# An antibody Fv against a bacterial nuclease-like domain

Target sequence: MHESVLSRNGVPIRLTDERWAHITEEHCELAGMRLEALETVSNPSRILAGGDGELLAVREISANKHLVVVYREFENDGFIITAFLTSKTKSLNGRTQLWPS

Starting Fv, heavy-chain and light-chain variable domains: VH: QVQLKESGPGLVAPSQSLSITCTVSGLSLRSNALNWVRQPPGKGLEWLGMILYDDETDYNSTLKSRLSISKDNSKSQIFLKMNSLQTIDDARYYCVRYYLATGAFDYWGQGTLVTVSA VL: QAVVTQESALTTSPGETVTLTCRSSTGAITKSNNVNWVQEKPDHLFTGLIGATSRRLPGVPARFSGSLIGDKAALTITGAQTEDEAIYFCALALDNQWVFGGGTKLTVL

Computed backbone of the complex, before any changes:
């Protein structure tokens, strides 16, 4: 069972129940935030390049707290890899910004 | 095979409006961002703007008041409209894909020449 | 108004390594500027080469590489070939806009 949202490029990005369970096991602070993770992929403030072809969708969800969703996108589909909350934007700001320009 | 093909009026009188169409094949406008870029004769390239799959647009800030980008998904076409043309707008106008996953302008059309008569 | 500057012309020979550079009037170029390199061949044939500073696009020969050197972006062609004779443009994402350089005419003799 899975849900999908469209990325900023209009490509369906899927998140399975199994993957979400693994994400929340690794990042327990994300419990109950599945919809926020999906919304961050579809409506990020910016998209950054990862180290190995991943994309990082970033959105500020509260003052100085950013949700980062790591995903992979191909021509016709994609999937969420992981997600985390951070207040440390300096390392994010050093990455290539793919959108917006 | 991806193809982007621009068509426009060729000649435009000063102070009139320009309309250019880009016909897209091999890509869906429901899942791609398309851009307009122009090259004045003997000069470099100038980015004009972008349209996303959901019709959200972004424009060159110095030209924004004169530009409109739109599309028709069912016809696989994107459109550039530019108002109040002057001779400084002489250029070859290109339709270009920006592929957000690679961060690159990868597919370029052949461009269409627009001349504003003096 | 940001200005992006490139060498107007460079000449090289087959088999040689040549580096084209790209400089911004606003300061040092970083990865955040998402440097693109684009090739123009006659007549008005544009092809993307590099995005995200150093990412070679599919089908682009391995002799093309993108990097940052000091404050500038660079396109290096290692072992230039006669078919590499072309005009090369860099583009930078600056202030929510794309700014292109004036282009470098590369001659391979």
């Amino acid at each position: 069972m899975h849900e999908s949202v469209l990325s900023r490029n209009g490509v369906p990005i899927r998140l399975t129940d199994e993957r979400w369970a693994h994400i929340t096991e690794e990042h327990c602070e994300l419990a109950g935030m599945r919809l926020e993770a999906l919304e961050t992929v579809s409506n990020p403030s910016r998209i950054l390049a990862g180290g190995d072809g991943e994309l990082l969708a970033v959105r500020e969800i509260s003052a100085n707290k950013h949700l980062v969703v790591v995903y992979r996108e191909f021509e016709n589909d994609g999937f969420i890899i992981t997600a985390f909350l951070t207040s440390k934007t300096k390392s994010l700001n050093g990455r290539t910004q793919l959108w917006p320009s | 095979q991806v193809q982007l093909k621009e068509s426009g009026p060729g000649l435009v009188a000063p102070s009139q409006s320009l309309s250019i169409t880009c016909t897209v094949s091999g890509l869906s406008l429901r899942s791609n961002a398309l851009n307009w870029v122009r090259q004045p004769p003997g000069k470099g390239l100038e980015w004009l703007g972008m349209i996303l799959y959901d019709d959200e647009t972004d424009y060159n800030s110095t030209l924004k008041s004169r530009l409109s980008i739109s599309k028709d998904n069912s016809k696989s076409q994107i459109f550039l409209k530019m108002n109040s043309l002057q001779t400084i707008d002489d250029a070859r106008y290109y339709c270009v894909r920006y592929y957000l996953a690679t961060g690159a302008f990868d597919y370029w059309g052949q461009g269409t020449l627009v001349t504003v008569s003096a | 108004q940001a200005v992006v500057t490139q060498e107007s012309a460079l000449t090289t020979s087959p088999g040689e390594t040549v580096t084209l550079t790209c400089r911004s009037s606003t300061g040092a170029i970083t990865k955040s500027n998402n440097v693109n390199w684009v090739q123009e061949k006659p007549d008005h044939l544009f092809t993307g080469l590099i995005g995200a500073t150093s990412r070679r696009l599919p089908g682009v020969p391995a002799r093309f590489s993108g990097s940052l050197i000091g404050d500038k972006a660079a396109l290096t062609i290692t072992g230039a070939q006669t078919e590499d004779e072309a005009i090369y443009f860099c583009a930078l994402a600056l202030d929510n806009q794309w700014v292109f350089g004036g282009g470098t005419k590369l001659t391979v003799l």

The target is a bacterial protein containing a Phage-Barnase-EndoU-ColicinE5/D-RelE like nuclease 3 domain, and the sequence may represent just one domain of it. Residues are numbered sequentially along each chain, without an antibody numbering scheme. All structures here are computed rather than measured, as is every judgment of whether a mutation strengthens, weakens or preserves binding.

The site includes the target's R8–G10 turn, strand residues I47 and L55, the E73–E75 segment, and the C-terminal stretch from L92 to S101. The heavy chain faces the turn and the strands, while the light chain lies mainly along the C-terminal stretch. Each variant is compared with the parent sequence, meaning the best design so far.

## Around the target's R8 and E75

The first variant combines heavy-chain A33S and D54F. A33, in CDR-H1, only grazes target N9, while D54, in CDR-H2, forms a salt bridge with target R8. The predicted effect on binding is strongly detrimental, and the parent sequence stays. The variant cannot be placed on the target with confidence. Exchanging a carboxylate for an uncharged ring removes the salt bridge, a plausible cause, but the serine may contribute too.

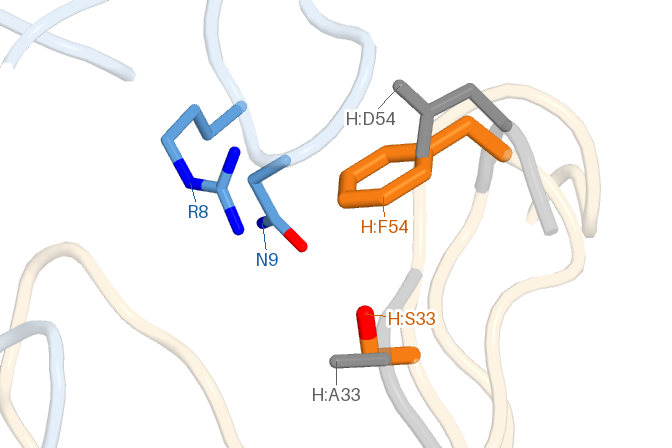
Heavy-chain A33S and D54F near target R8 and N9, with old side chains in gray, new ones in orange and target residues in blue. Only one of the repeated predictions is pictured each time, with dashes for its possible hydrogen bonds; the text follows the consensus of the predictions, so the two can differ.

Heavy-chain A33G removes the methyl group from that same alanine beside target N9. In the prediction, this seems not to matter for binding, and it is not kept. Glycine makes no persistent target contact, so the methyl probably adds little. This does not tell us whether a larger, polar serine fits.

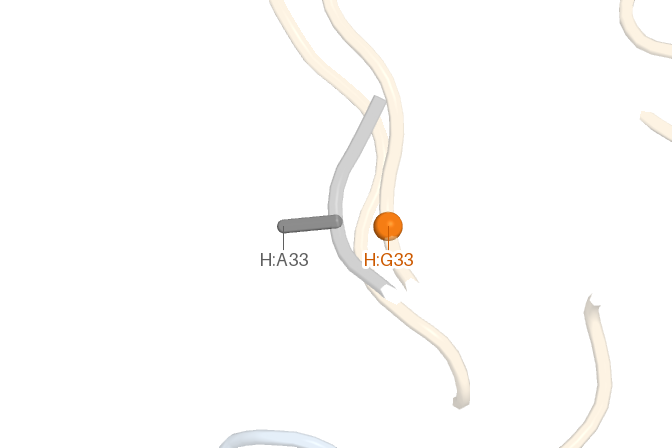
Heavy-chain A33G, with no target residue close enough to be drawn.

Heavy-chain R97K alters the CDR-H3 arginine that forms a salt bridge with target E75. The mutation is predicted to disfavor binding strongly and is dropped. No reliable binding mode emerges, even though the positive charge is preserved. Lysine is shorter and lacks the flat guanidinium group that can donate several hydrogen bonds at once, so reach and geometry probably matter here.

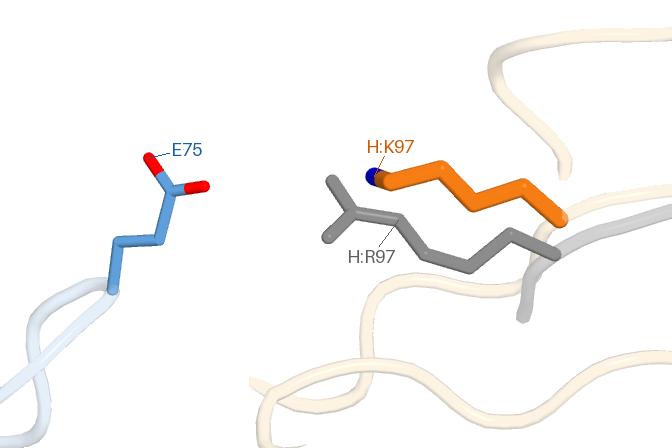
Heavy-chain R97K and target E75.

Next come heavy-chain Y98F and L100R. Y98 hydrogen-bonds to the backbone of target L98, and L100 packs against target N9, I47, L98 and W99. This variant is computed to fall far short of the parent sequence, which is retained. Its position on the target is uncertain. It both loses a hydroxyl and pushes a charge into a largely hydrophobic patch, and this variant alone cannot separate the two effects.

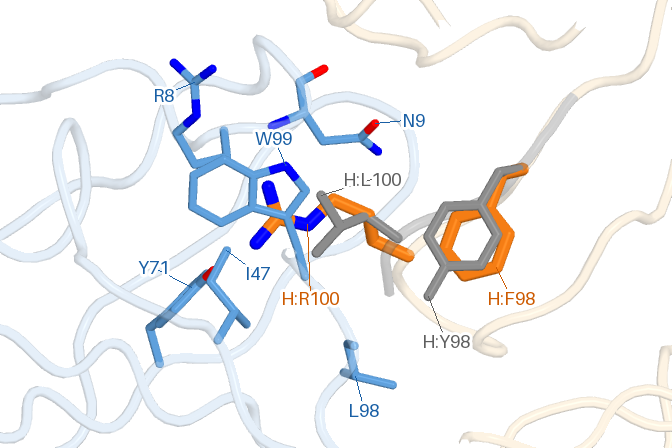
Heavy-chain Y98F and L100R laid onto the parent's pose, with target R8, N9, I47, Y71, L98 and W99.

Heavy-chain S31L and Y99R replace a serine resting on target G10 and a tyrosine resting on target E75. Predicted binding deteriorates sharply, so neither is carried forward. Again there is no trustworthy pose to inspect. Arginine might seem a natural partner for glutamate, but heavy-chain R97 already fills that role. The lost aromatic surface or crowding by the leucine could each be responsible.

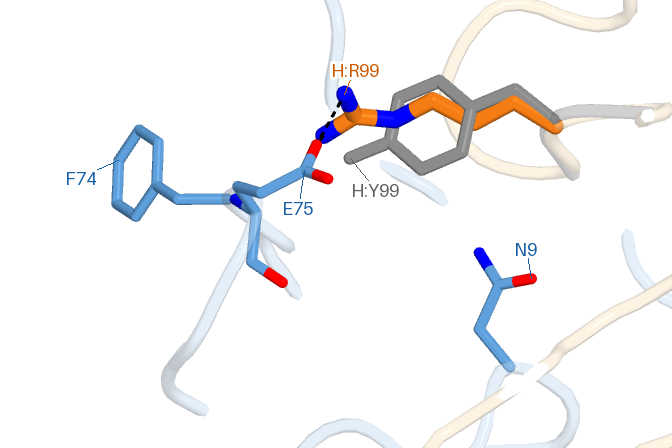
Heavy-chain Y99R with target N9, F74 and E75.

## The target's C-terminal stretch and its neighbors

Light-chain L94T changes a CDR-L3 leucine that has no lasting contact with the target. The predicted effect is highly favorable, and this variant becomes the parent sequence. T94 now forms a backbone-to-backbone hydrogen bond with target S101. Similar bonds join light-chain K31 to target T96 and light-chain S32 to target Q97. The backbone of heavy-chain S31 also bonds to target N9, while heavy-chain L100 loses its packing on target W99.

Because the new bonds use the binder's backbone, the side chain's role is probably indirect. A smaller, polar, β-branched residue may favor a loop shape that lets the light chain settle along the target.

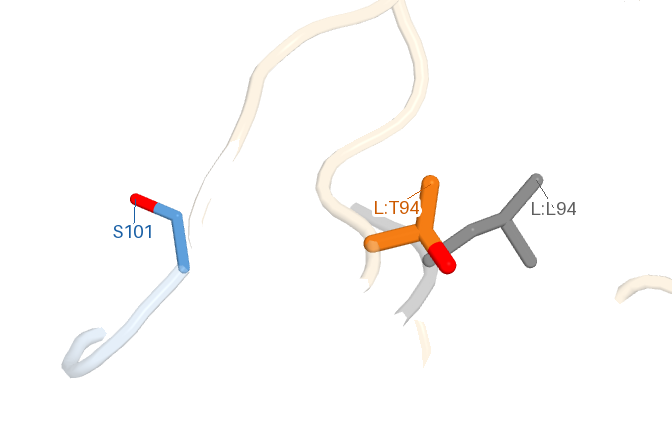
Light-chain L94T and target S101.

Heavy-chain L52W and D58E both lie in CDR-H2. L52 just brushes target R8 and W99, and D58 makes no consistent contact. The pair is predicted to help binding, and both enter the parent sequence. W52 packs on target R8 and W99, whereas E58 scarcely reaches target S101. Light-chain D95 gains a backbone bond to target S101, and heavy-chain L100 loses contact with target L55. A broad indole ring suits both arginine and tryptophan neighbors and may fill space that leucine leaves open, though the mutations are not tested apart here.

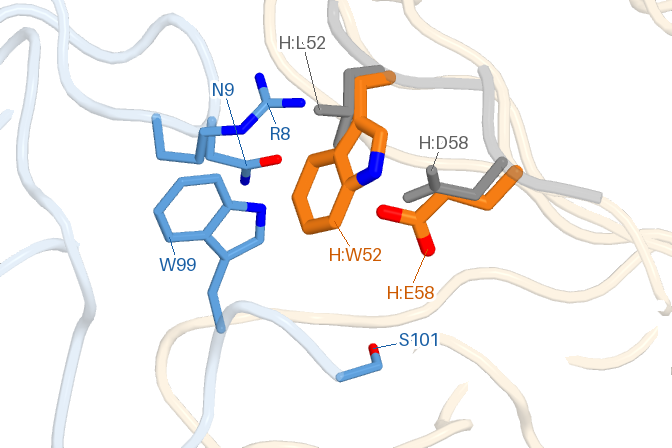
Heavy-chain L52W and D58E with target R8, N9, W99 and S101.

Heavy-chain A101P comes together with light-chain S32N. A101 sits at the edge of contact with target L55 and E73, and S32 has its backbone bond to target Q97. In the model, the pair favors binding and is carried forward. P101 packs on target L55 and E73. N32 keeps the backbone bond, packs on target N93 and hydrogen-bonds to the backbone of target R95. Heavy-chain L100 also picks up target I47 and L55, and light-chain A52 meets target T96.

Proline may stiffen CDR-H3 while adding nonpolar surface, and asparagine carries a polar group farther than serine can. Either or both could account for the gain.

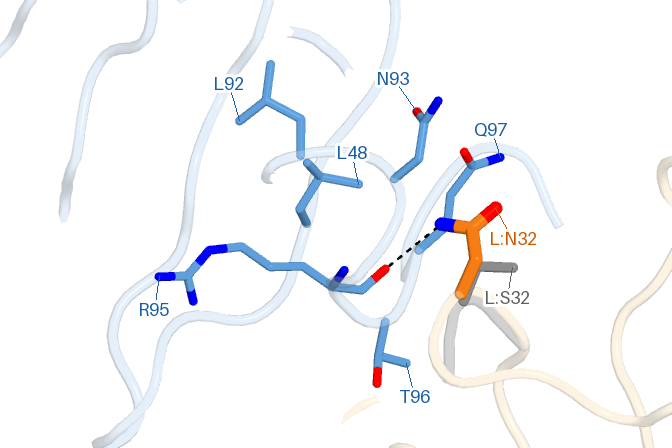
Light-chain S32N with target L48, L92, N93, R95, T96 and Q97.

Light-chain N96L replaces an asparagine whose backbone bonds to that of target S101. The variant is predicted to perform like the parent sequence and is set aside. Leucine keeps that bond and packs on target P100, but light-chain W98 loses a hydrogen bond to target S101. The gain and loss may offset each other.

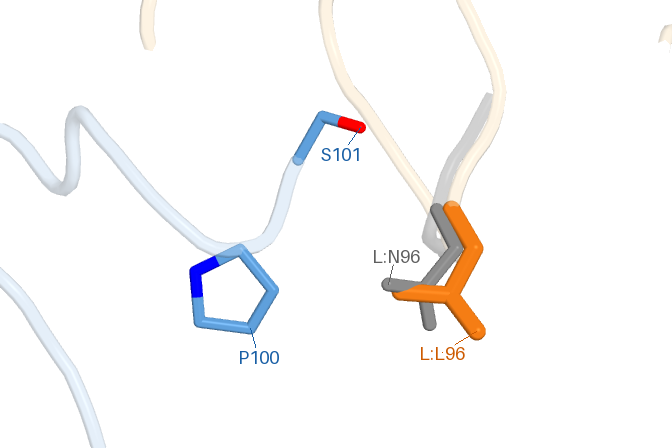
Light-chain N96L with target P100 and S101.

## The heavy-chain loops and the rim of the site

Heavy-chain L100F and P101N alter neighboring CDR-H3 residues. In the current parent, L100 packs on target R8, I47, L55 and L98, and P101 on target L55 and E73. Computed binding falls steeply, and the parent sequence stands. F100 keeps the leucine's partners and adds target N9. N101 trades the proline's packing for a hydrogen bond to the backbone of target E73, and light-chain R55 bonds to the backbone of target G50.

The contacts alone do not explain so large a drop. The ring may fit poorly, or the loop may miss proline's rigidity and nonpolar surface.

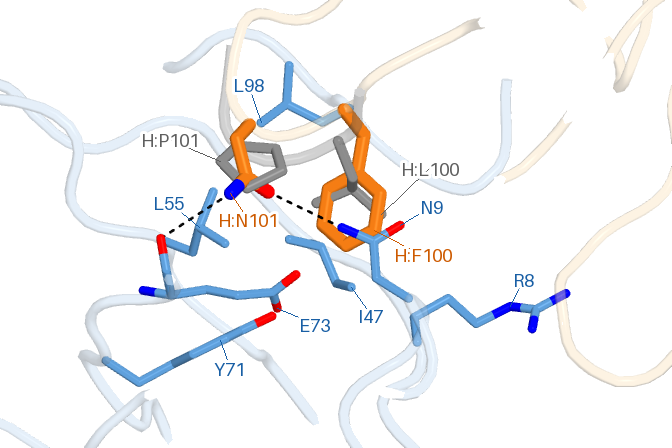
Heavy-chain L100F and P101N with target R8, N9, I47, L55, Y71, E73 and L98.

Heavy-chain E58A trims the glutamate that lightly touches target W99 and S101. The predicted effect is neutral, so E58 stays. Alanine makes no sustained target contact. The glutamate therefore appears dispensable, which suggests that W52 supplies most of the benefit of the earlier CDR-H2 pair.

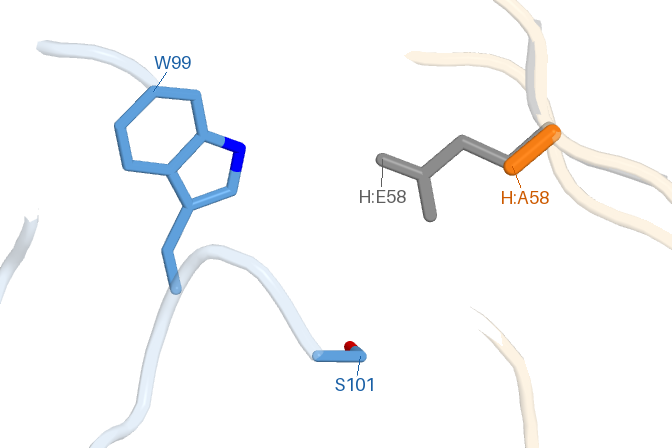
Heavy-chain E58A with target W99 and S101.

Heavy-chain Y53H is paired with light-chain K31G. Y53 lies against target R8, N9 and G10, while K31 packs on target G94 and uses its backbone to bond with target T96. The pair seems to make little difference to predicted binding and is not adopted. H53 still packs on target N9 and G10 and hydrogen-bonds to the backbone of target R8. G31 loses the packing but keeps the backbone bonds, which need no side chain and may be what counts there.

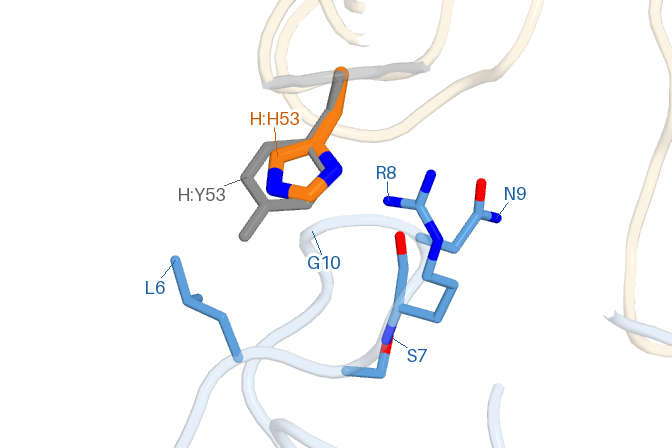
Heavy-chain Y53H with target L6, S7, R8, N9 and G10.

Light-chain K31S changes only that lysine beside target G94 and T96. Its modelled influence on binding is neutral, and the parent sequence is unchanged. Serine preserves the bonds to target T96 and adds one to the backbone of target G94, while light-chain A52 loses its packing on target T96. As with glycine, the backbone appears to do the work.

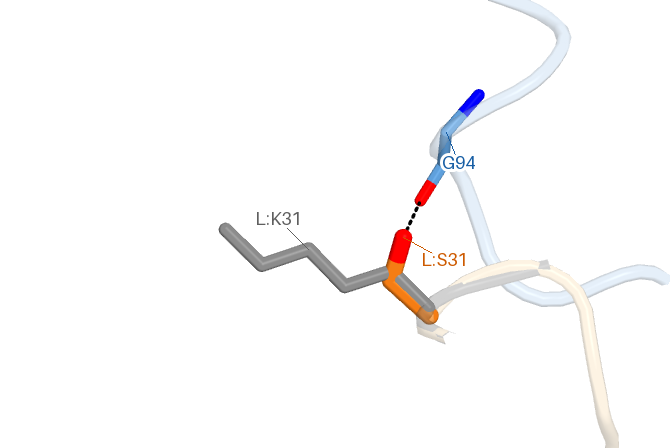
Light-chain K31S and target G94.

Heavy-chain Y53S removes the ring lying on target R8–G10, and accompanies light-chain N96L at the asparagine backbone-bonded to target S101. This variant is predicted to match the parent sequence and is not kept. S53 hydrogen-bonds to the backbone of target N9, and L96 again packs on target P100 with its backbone bond intact. Heavy-chain E58 gains a hydrogen bond to target S101. Heavy-chain L100 shifts from target R8 and L55 toward N9, and heavy-chain P101 also leaves target L55. Since N96L alone is neutral, heavy-chain position 53 probably does not need a ring, perhaps because a polar contact can substitute.

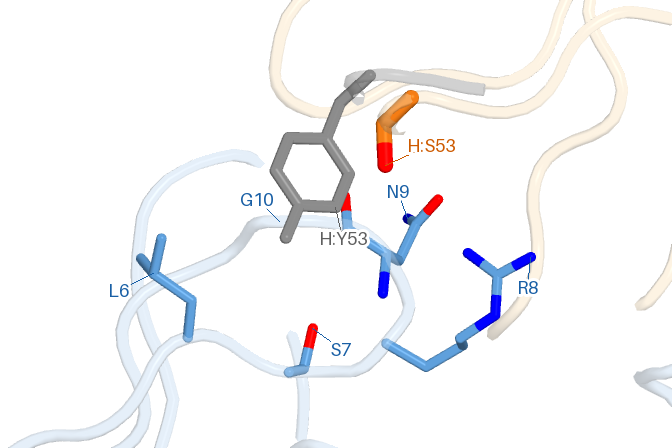
Heavy-chain Y53S with target L6, S7, R8, N9 and G10.

Heavy-chain Y98F, now on its own, removes the hydroxyl from the tyrosine bonded to the backbone of target L98. Predicted binding holds steady, and the tyrosine is retained. F98 makes only glancing contact with target L98, and heavy-chain L100 loses its packing on target R8, I47 and L55. The contacts do not explain why these losses are tolerated. The result points to L100R as the likelier problem in the earlier pair, although the parent sequence has changed since then.

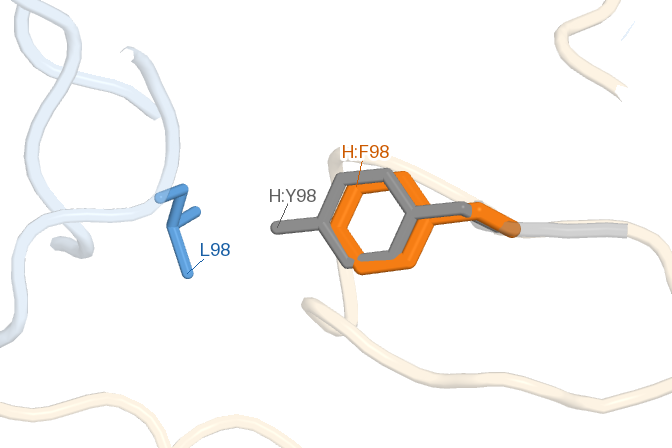
Heavy-chain Y98F and target L98.

## The complex as a whole

The best design carries heavy-chain L52W, D58E and A101P with light-chain S32N and L94T. It is predicted to bind far better than the starting Fv, and its interface is modelled with confidence.

Final sequence: VH: QVQLKESGPGLVAPSQSLSITCTVSGLSLRSNALNWVRQPPGKGLEWLGMIWYDDETEYNSTLKSRLSISKDNSKSQIFLKMNSLQTIDDARYYCVRYYLPTGAFDYWGQGTLVTVSA VL: QAVVTQESALTTSPGETVTLTCRSSTGAITKNNNVNWVQEKPDHLFTGLIGATSRRLPGVPARFSGSLIGDKAALTITGAQTEDEAIYFCALATDNQWVFGGGTKLTVL

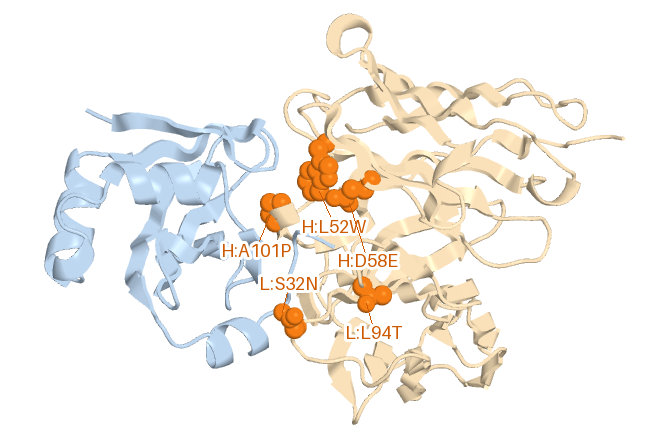
The whole final complex, with the target in pale blue, the binder in pale orange and side chains that differ from the start as orange spheres.

## What this target wants from a binder

The predictions favor arginine at heavy-chain 97 opposite target E75, with Y99 alongside. Around target R8 they favor keeping the acidic heavy-chain D54 and E56, though neither is tested alone, and a broad aromatic at heavy-chain 52 that also reaches target W99. The hydrophobic patch of target I47, L55 and L98 is best served by compact nonpolar residues, heavy-chain L100 and P101.

The target's C-terminal stretch is held largely through backbone hydrogen bonds. Here the predictions favor threonine over leucine at light-chain 94, the largest gain seen, and asparagine at light-chain 32, whose benefit is seen only together with heavy-chain P101. Heavy-chain 33, 53, 58 and 98 and light-chain 31 and 96 each tolerate some substitution without predicted gain.

The clearest single mutation to avoid is lysine at heavy-chain 97. Evidence from paired mutations also argues against a charged or bulky residue at heavy-chain 100, and against giving up heavy-chain D54, Y99 or P101.